A minibinder against a Brevibacillus sporulation protein

The starting design was a 91-residue minibinder that sat with its first helix against the target's strands and its first strand paired with one of them. The target was a sporulation protein from Brevibacillus. Every structure here was modelled, and every outcome is a prediction, not a measurement.

Target sequence: MTERDGQAAEGEQELLRLYILFGLLFRAAMADWGRVRQVPLKLSYHWFFEELSRWAERQHHRLRRHLRQRGCVLLSARRERGVYVVQYRQRGYVREAVYSIEVLRAECQELARLWIMRQQAPRQDPGAMVPERHARRIGREEGEKAT

Starting design: GLTRDQTIDIAAASLEVFQRWYGIAPILVERTIGNKIYYEAYFYPKKPADNFSLPYVVEYEGDRIIVILKEPRPDLERELEEAILEALRAR

In silico complex, binder last:
Amino acid sequence: MTERDGQAAEGEQELLRLYILFGLLFRAAMADWGRVRQVPLKLSYHWFFEELSRWAERQHHRLRRHLRQRGCVLLSARRERGVYVVQYRQRGYVREAVYSIEVLRAECQELARLWIMRQQAPRQDPGAMVPERHARRIGREEGEKAT
Amino acid sequence: GLTRDQTIDIAAASLEVFQRWYGIAPILVERTIGNKIYYEAYFYPKKPADNFSLPYVVEYEGDRIIVILKEPRPDLERELEEAILEALRAR
Repeated sequence: MTERDGQAAEGEQELLRLYILFGLLFRAAMADWGRVRQVPLKLSYHWFFEELSRWAERQHHRLRRHLRQRGCVLLSARRERGVYVVQYRQRGYVREAVYSIEVLRAECQELARLWIMRQQAPRQDPGAMVPERHARRIGREEGEKAT
Repeated sequence: GLTRDQTIDIAAASLEVFQRWYGIAPILVERTIGNKIYYEAYFYPKKPADNFSLPYVVEYEGDRIIVILKEPRPDLERELEEAILEALRAR
């Protein structure tokens, strides 16, 4: 395998990793919301789980499109004794990738934290040094316009 | 040849060693040819510019595991061999 092919495969592995993470985060948020709904609470938290899961799902679909454009399609994913084993097709070849479940869980938690921090970030002034595109999105989820 | 369960155990043992050595567990992409498993370990630290990969081969030969990194590191190779062998013996 040439060095160029190895670099392309490395980029595809990063996209696949993120695709898996957002899929897991989406399902975790939905499952946790299902359990929280069963508890009689004084405040409603549906907005949090609904927005987090919607954001995660949108990223998941966006990444799926990118992977398909590179000839990469997930075939199966299963948990086996502390690891997560993924079968995928990469430009006609079937391959397997093995992930640490502990790392996936920790990274999903970090994604949720980063999402929360992003919700708390002040809106940027259009004249500031930060790119104007971030300041234009009032009330929009990241990636909604990418579809 | 190696069974599917043995292949999973080899991957899991590798992830544990890499977690100790690098502080993170990589993604392992595997390809099995005969009695050899060719691995590419992709490491994704927090900054994408720091991403790296580590190709290695695991060969099962009788009662022995032989690990060969593309860039030789005898101490890491020995630790991988020992961890993998211990994991296979526990089966």

On the binder's first helix, Arg4 and Asp9 formed salt bridges with target Glu96 and Arg81. Binder Leu28 and Glu30 made backbone hydrogen bonds with target Val98 and Glu96, while binder Tyr42 and Tyr44 leaned on a target helix. Each trial mutated the working design, meaning the best binder so far, and was compared with it.

1. Ile8Arg + Leu28Glu replaced a helix residue resting on target Glu80 and the strand residue paired with target Val98. Predicted binding after these mutations was far weaker. The binder could no longer be placed reliably. Charges probably suited one or both hydrophobic positions poorly.

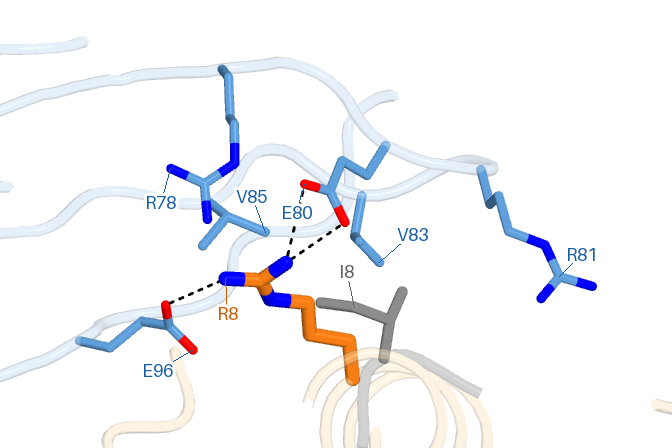
Ile8Arg near target Glu80, Val83 and Val85, with the old side chain gray, the new one orange and target residues blue. Dashes in these pictures mark polar contacts in a single prediction; the text counts only contacts that most of the models share.

2. Ile27Leu + Tyr44Arg changed a strand residue touching target Arg17 and Tyr99, and a loop residue touching target Glu14 and Arg17. With this pair, affinity was expected to decrease. Leu27 met target Gln13, Ala97 and Tyr99. Arg44 formed a salt bridge with target Glu14 but lay near target Arg17, so repulsion may have contributed.

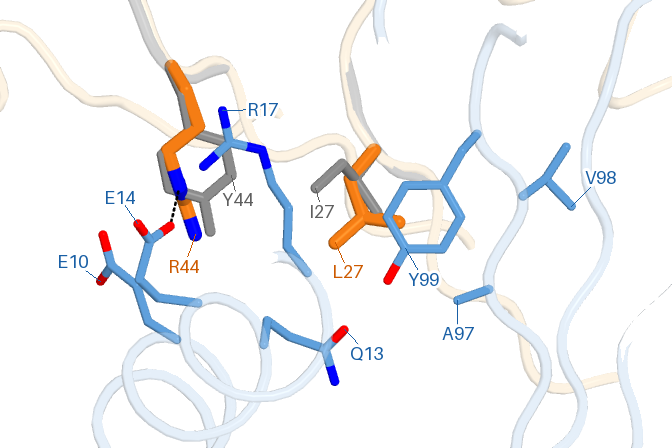
Ile27Leu + Tyr44Arg near target Glu14, Arg17 and Tyr99, with the old binder laid onto the new pose.

3. Tyr44Phe removed the hydroxyl from a residue that had hydrogen-bonded to the backbone of target Glu14. Relative to the working design, predicted binding improved, and the mutation was kept. Phe44 lay across target Glu10, Gln13, Glu14 and Arg17, and binder Asn51 gained a hydrogen bond to target Glu10. The plain ring may have fitted more closely against the carbon portions of these long polar side chains.

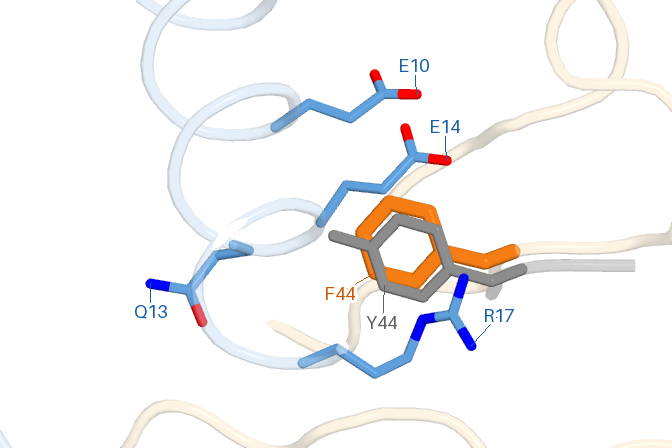
Tyr44Phe beside target Glu10, Gln13, Glu14 and Arg17.

4. Glu30Ala shortened a strand residue that touched target Val98 and held its negative charge near target Glu96. If I had to sum up the prediction in a word, it would be better, so Ala30 was carried forward. The backbone hydrogen bond to target Glu96 survived, suggesting that alanine relieved repulsion while preserving the strand pairing.

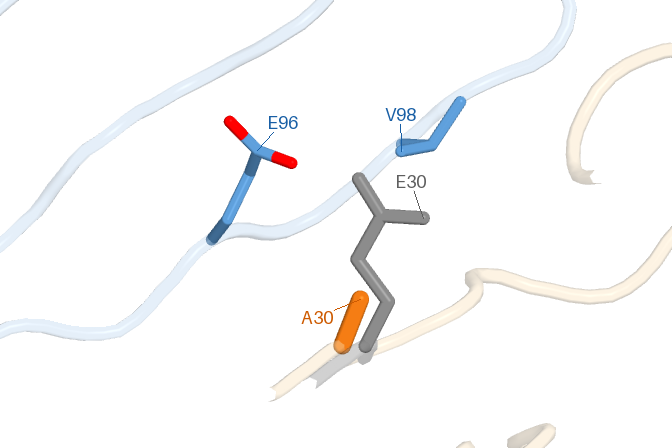
Glu30Ala beside target Glu96 and Val98.

5. Arg91Gln neutralized the binder's last side chain, which had sat near the positive target Arg81. The takeaway was that predicted binding held roughly steady, and the working design stayed. Gln91 made no lasting target contact, so the original repulsion probably mattered little.

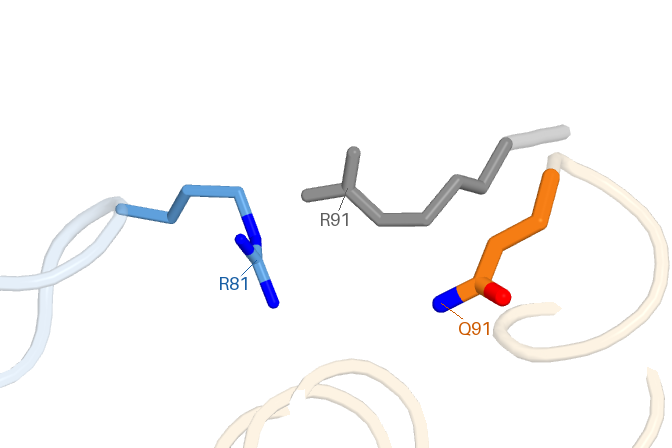
Arg91Gln with target Arg81.

6. Ile8Gln put a polar side chain where isoleucine had rested against target Glu80 and Arg81. Modelled binding after this mutation was weaker. Gln8 hydrogen-bonded to target Glu80 and touched target Val83, but binder Asp5 and Asn51 each lost a hydrogen bond. The new polar contact apparently could not replace isoleucine's hydrophobic fit.

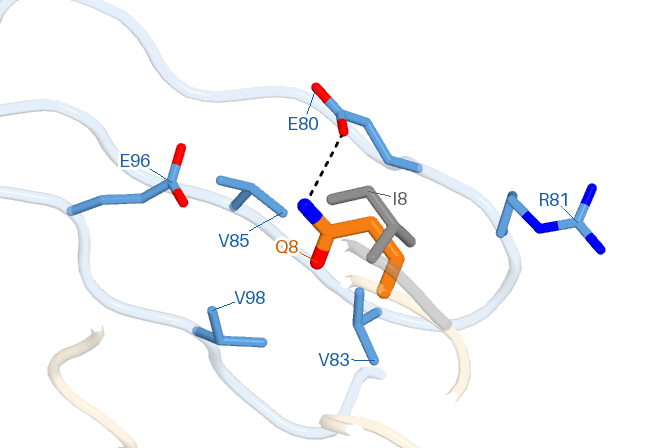
Ile8Gln among target Glu80, Arg81, Val83 and Val85.

7. Lys70Leu altered a loop residue with no consistent target contact. With leucine there, affinity was predicted to decrease. Leu70 made no consistent contact either, so the contacts left this result unexplained.

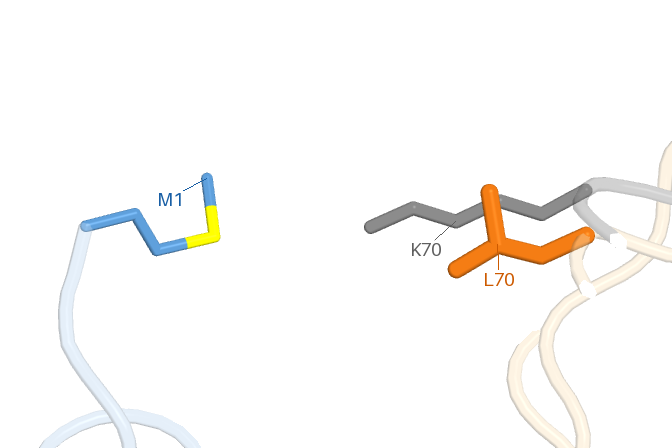
Lys70Leu with target Met1.

8. Arg91Trp exchanged the terminal arginine near target Arg81 for a large aromatic residue. Relative to the working design, computed binding was essentially unchanged, and arginine stayed. Trp91 leaned on target Arg81, but a contact from a possibly mobile chain end seemed worth little.

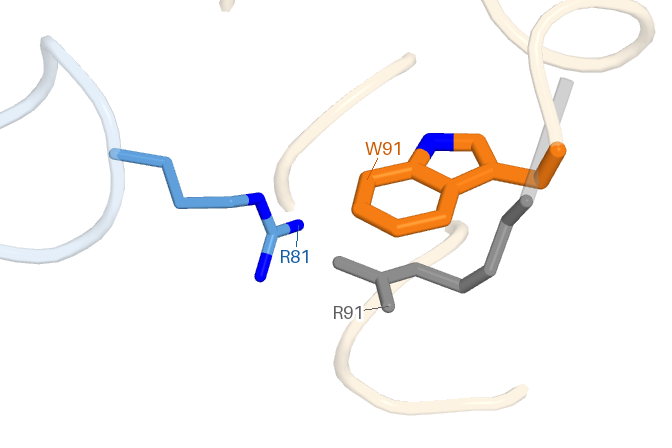
Arg91Trp with target Arg81.

9. Leu15Lys placed a charge at the helix position that had rested on target Ser100. Summed up briefly, the prediction was far worse. No dependable bound arrangement emerged. A plausible reason is the cost of stripping water from lysine to fit it where leucine had been.

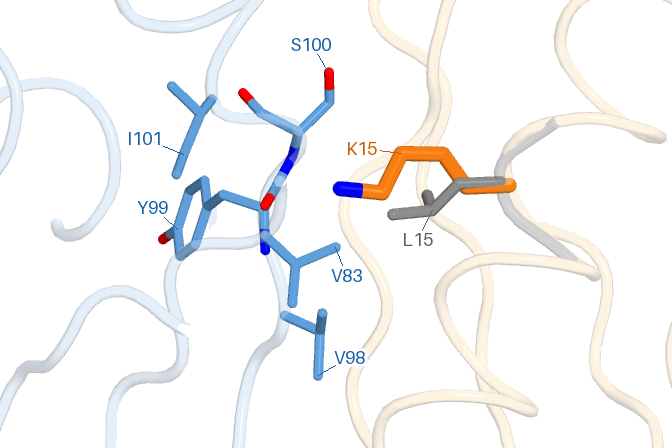
Leu15Lys near target Val98, Tyr99 and Ser100, with the variant laid onto the earlier design's pose.

10. Ala25Leu + Leu28Ala enlarged a loop residue that grazed target Ser100 and Val103, and trimmed the residue paired with target Val98. Here the takeaway was that predicted binding deteriorated sharply. Leu25 touched target Val103 and Ala28 kept the backbone bond, but binder Asp5 and Ile8 lost contacts with target Arg81. Either lost bulk on the strand or crowding in the loop could have disturbed the helix.

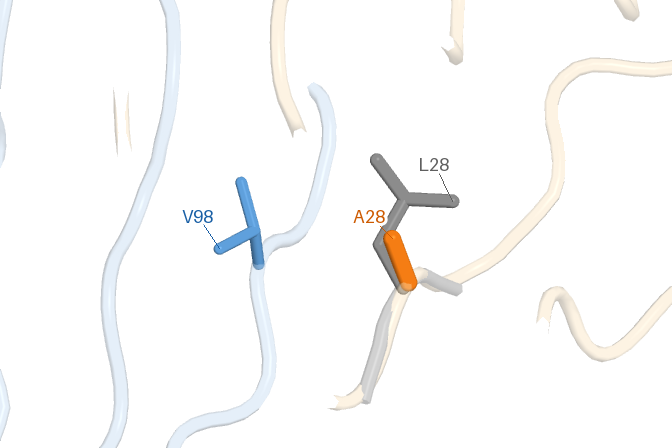
Leu28Ala beside target Val98.

11. Val29Lys replaced a strand residue that lay against target Gln13. Binding after this mutation was predicted to be much weaker. Lys29 still touched that glutamine but also met target Arg95. Repulsion probably contributed, perhaps along with losing valine's branched shape, which suits strands.

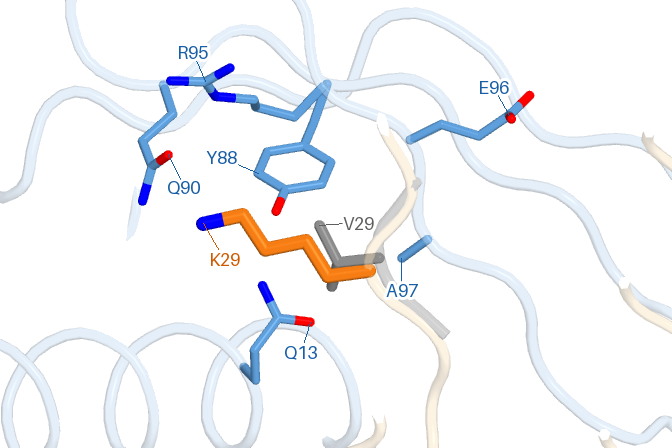
Val29Lys near target Gln13, Tyr88 and Arg95.

12. Val29Asn swapped the same valine, beside target Gln13, for a small, uncharged polar residue. In this case, affinity was expected to decrease. Asn29 hydrogen-bonded to target Tyr88 and left target Gln13. Since no charge was added, valine's own packing or shape seemed to matter.

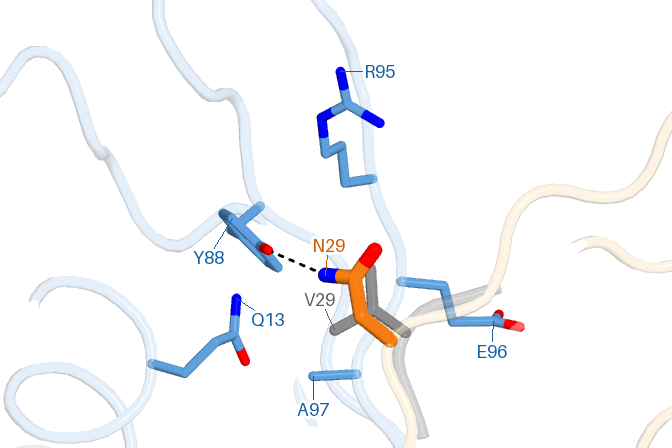
Val29Asn near target Gln13 and Tyr88.

13. Asn51Lys changed a loop residue that hydrogen-bonded to target Glu10. Against the working design, modelled binding remained about the same, and the mutation was not adopted. Lys51 formed a salt bridge with target Glu14 instead, apparently an even trade.

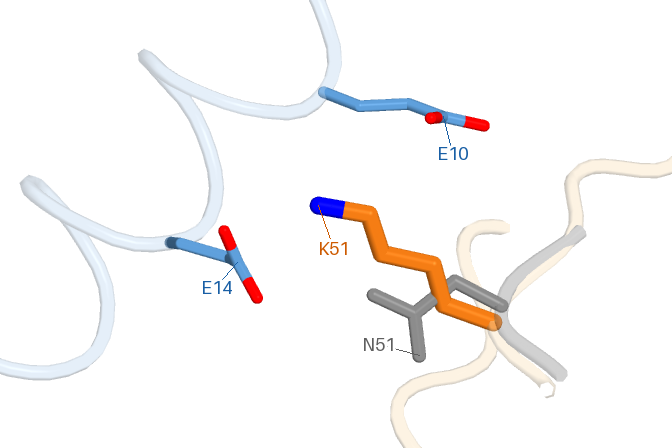
Asn51Lys with target Glu10 and Glu14.

14. Val29Arg introduced a long, positive side chain where valine had touched target Gln13. In a word, the prediction was worse. Arg29 lost that contact and approached target Arg95, which suggested both poorer packing and repulsion.

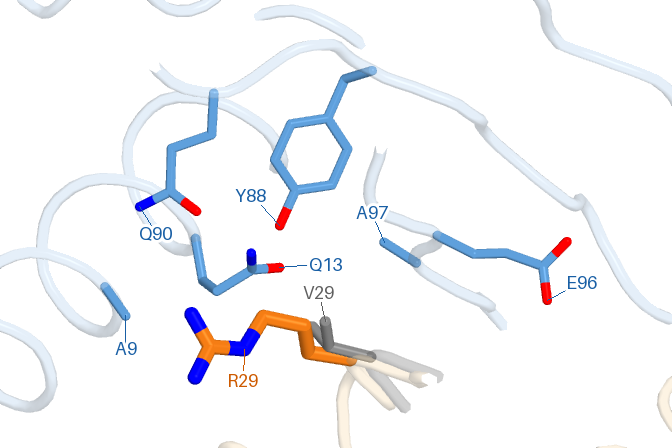
Val29Arg near target Gln13, Tyr88 and Gln90.

15. Val29Lys + Asn51Lys changed the residues touching target Gln13 and Glu10, respectively. The takeaway for the pair was that computed binding deteriorated. Lys29 hydrogen-bonded to target Gln90 but remained beside target Arg95. Lys51 bridged to target Glu14, and binder Phe44 lost touch with target Glu10. Judging from the single mutations, Lys29 was the likelier cause.

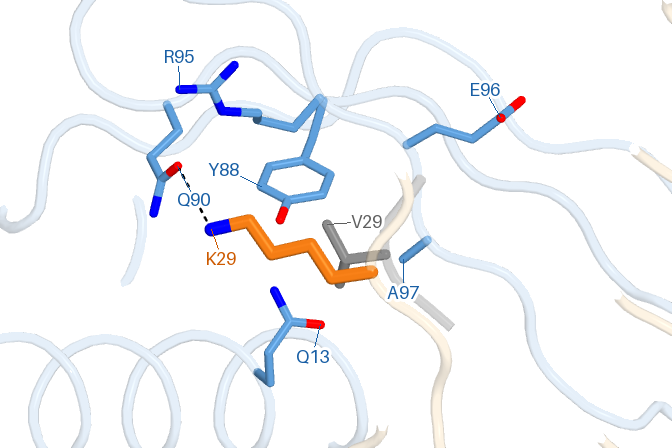
Val29Lys near target Gln13, Gln90 and Arg95.

16. Asp5Ala removed the charge from a helix residue that held target Arg81 through a salt bridge and a backbone hydrogen bond. Predicted binding afterwards was about the same, and aspartate stayed. Ala5 retained the backbone bond, so this salt bridge appeared dispensable.

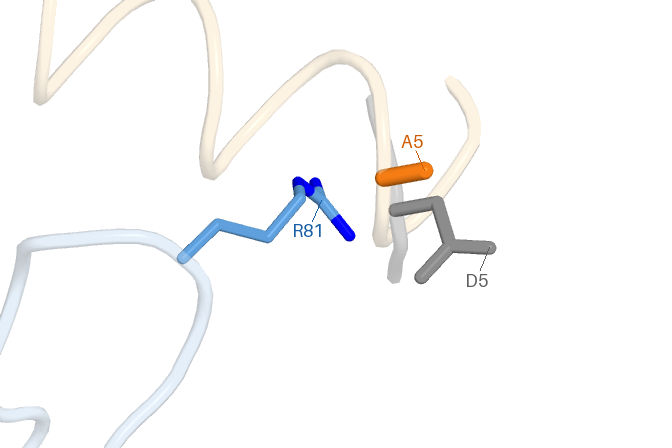
Asp5Ala with target Arg81.

17. Ala11His + Ile27Thr changed a helix residue touching target Val98 and the strand residue against target Arg17 and Tyr99. With these mutations, affinity was predicted to increase, and both were kept. His11 still met target Val98, while Thr27 touched target Tyr99 and hydrogen-bonded to target Arg17. That arginine also bonded to the backbone of binder Ala25. Binder Ile8 and Leu15 gained contacts with target Val83 and Tyr99, though binder Phe44 left target Glu10. Threonine may have helped by adding a hydroxyl to a branched side chain, but neither mutation was tested alone.

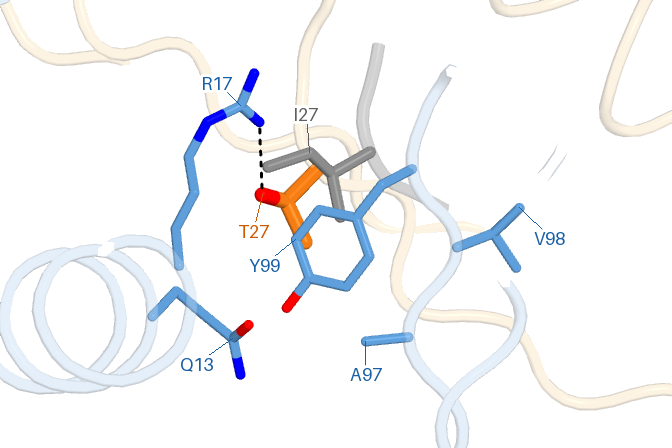
Ile27Thr near target Gln13, Arg17 and Tyr99.

18. Gln19Trp + Phe44Asp replaced a helix residue that brushed target Val103 and the ring lying on target Gln13, Glu14, Arg17 and Arg133. Relative to the working design, predicted binding deteriorated. Neither new residue held a target contact, and the binder shifted, costing its Ile8, Leu15 and Ala25 their recently gained contacts. Losing the ring was a likely cause, though tryptophan could have contributed.

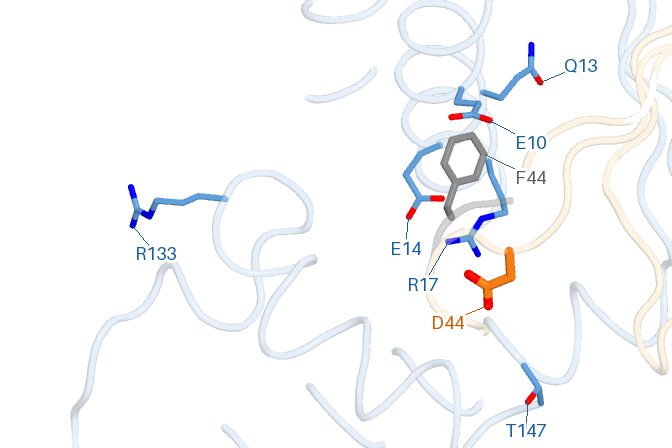
Phe44Asp near target Gln13, Glu14, Arg17 and Arg133.

The best design overall carried Ala11His + Ile27Thr + Glu30Ala + Tyr44Phe. Its interface was modelled with confidence, and its predicted binding was far better than the starting design's.

Final design: GLTRDQTIDIHAASLEVFQRWYGIAPTLVARTIGNKIYYEAYFFPKKPADNFSLPYVVEYEGDRIIVILKEPRPDLERELEEAILEALRAR

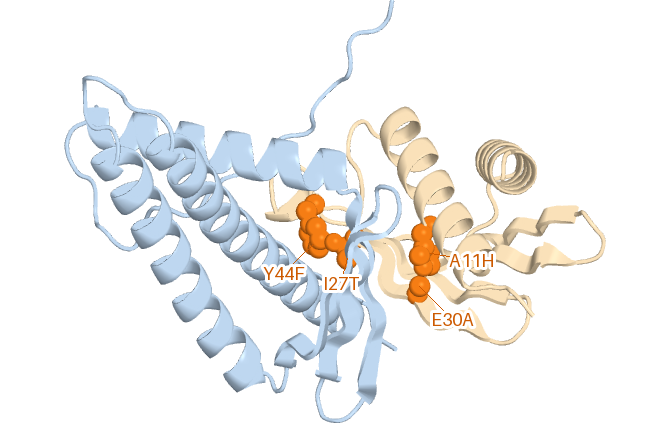
The whole final complex, with the target pale blue, the binder pale orange and side chains that differ from the start as orange spheres.

For this target, the predictions favored a binder strand paired with target Glu96 and Val98, carrying valine at position 29 and a small, uncharged residue at 30. They also favored hydrophobic side chains at binder helix positions 8 and 15, and phenylalanine at 44 against the target helix. Binder His11 and Thr27 were favored as a pair, and Leu28 looked worth keeping, although it was never changed alone. Binder positions 5, 51 and 91 tolerated the substitutions tried.

The predictions argued against negative charge near target Glu96, positive charge near target Arg95, and trading the hydrophobic packing at binder positions 8, 15 or 29 for polar side chains, even where a new hydrogen bond formed.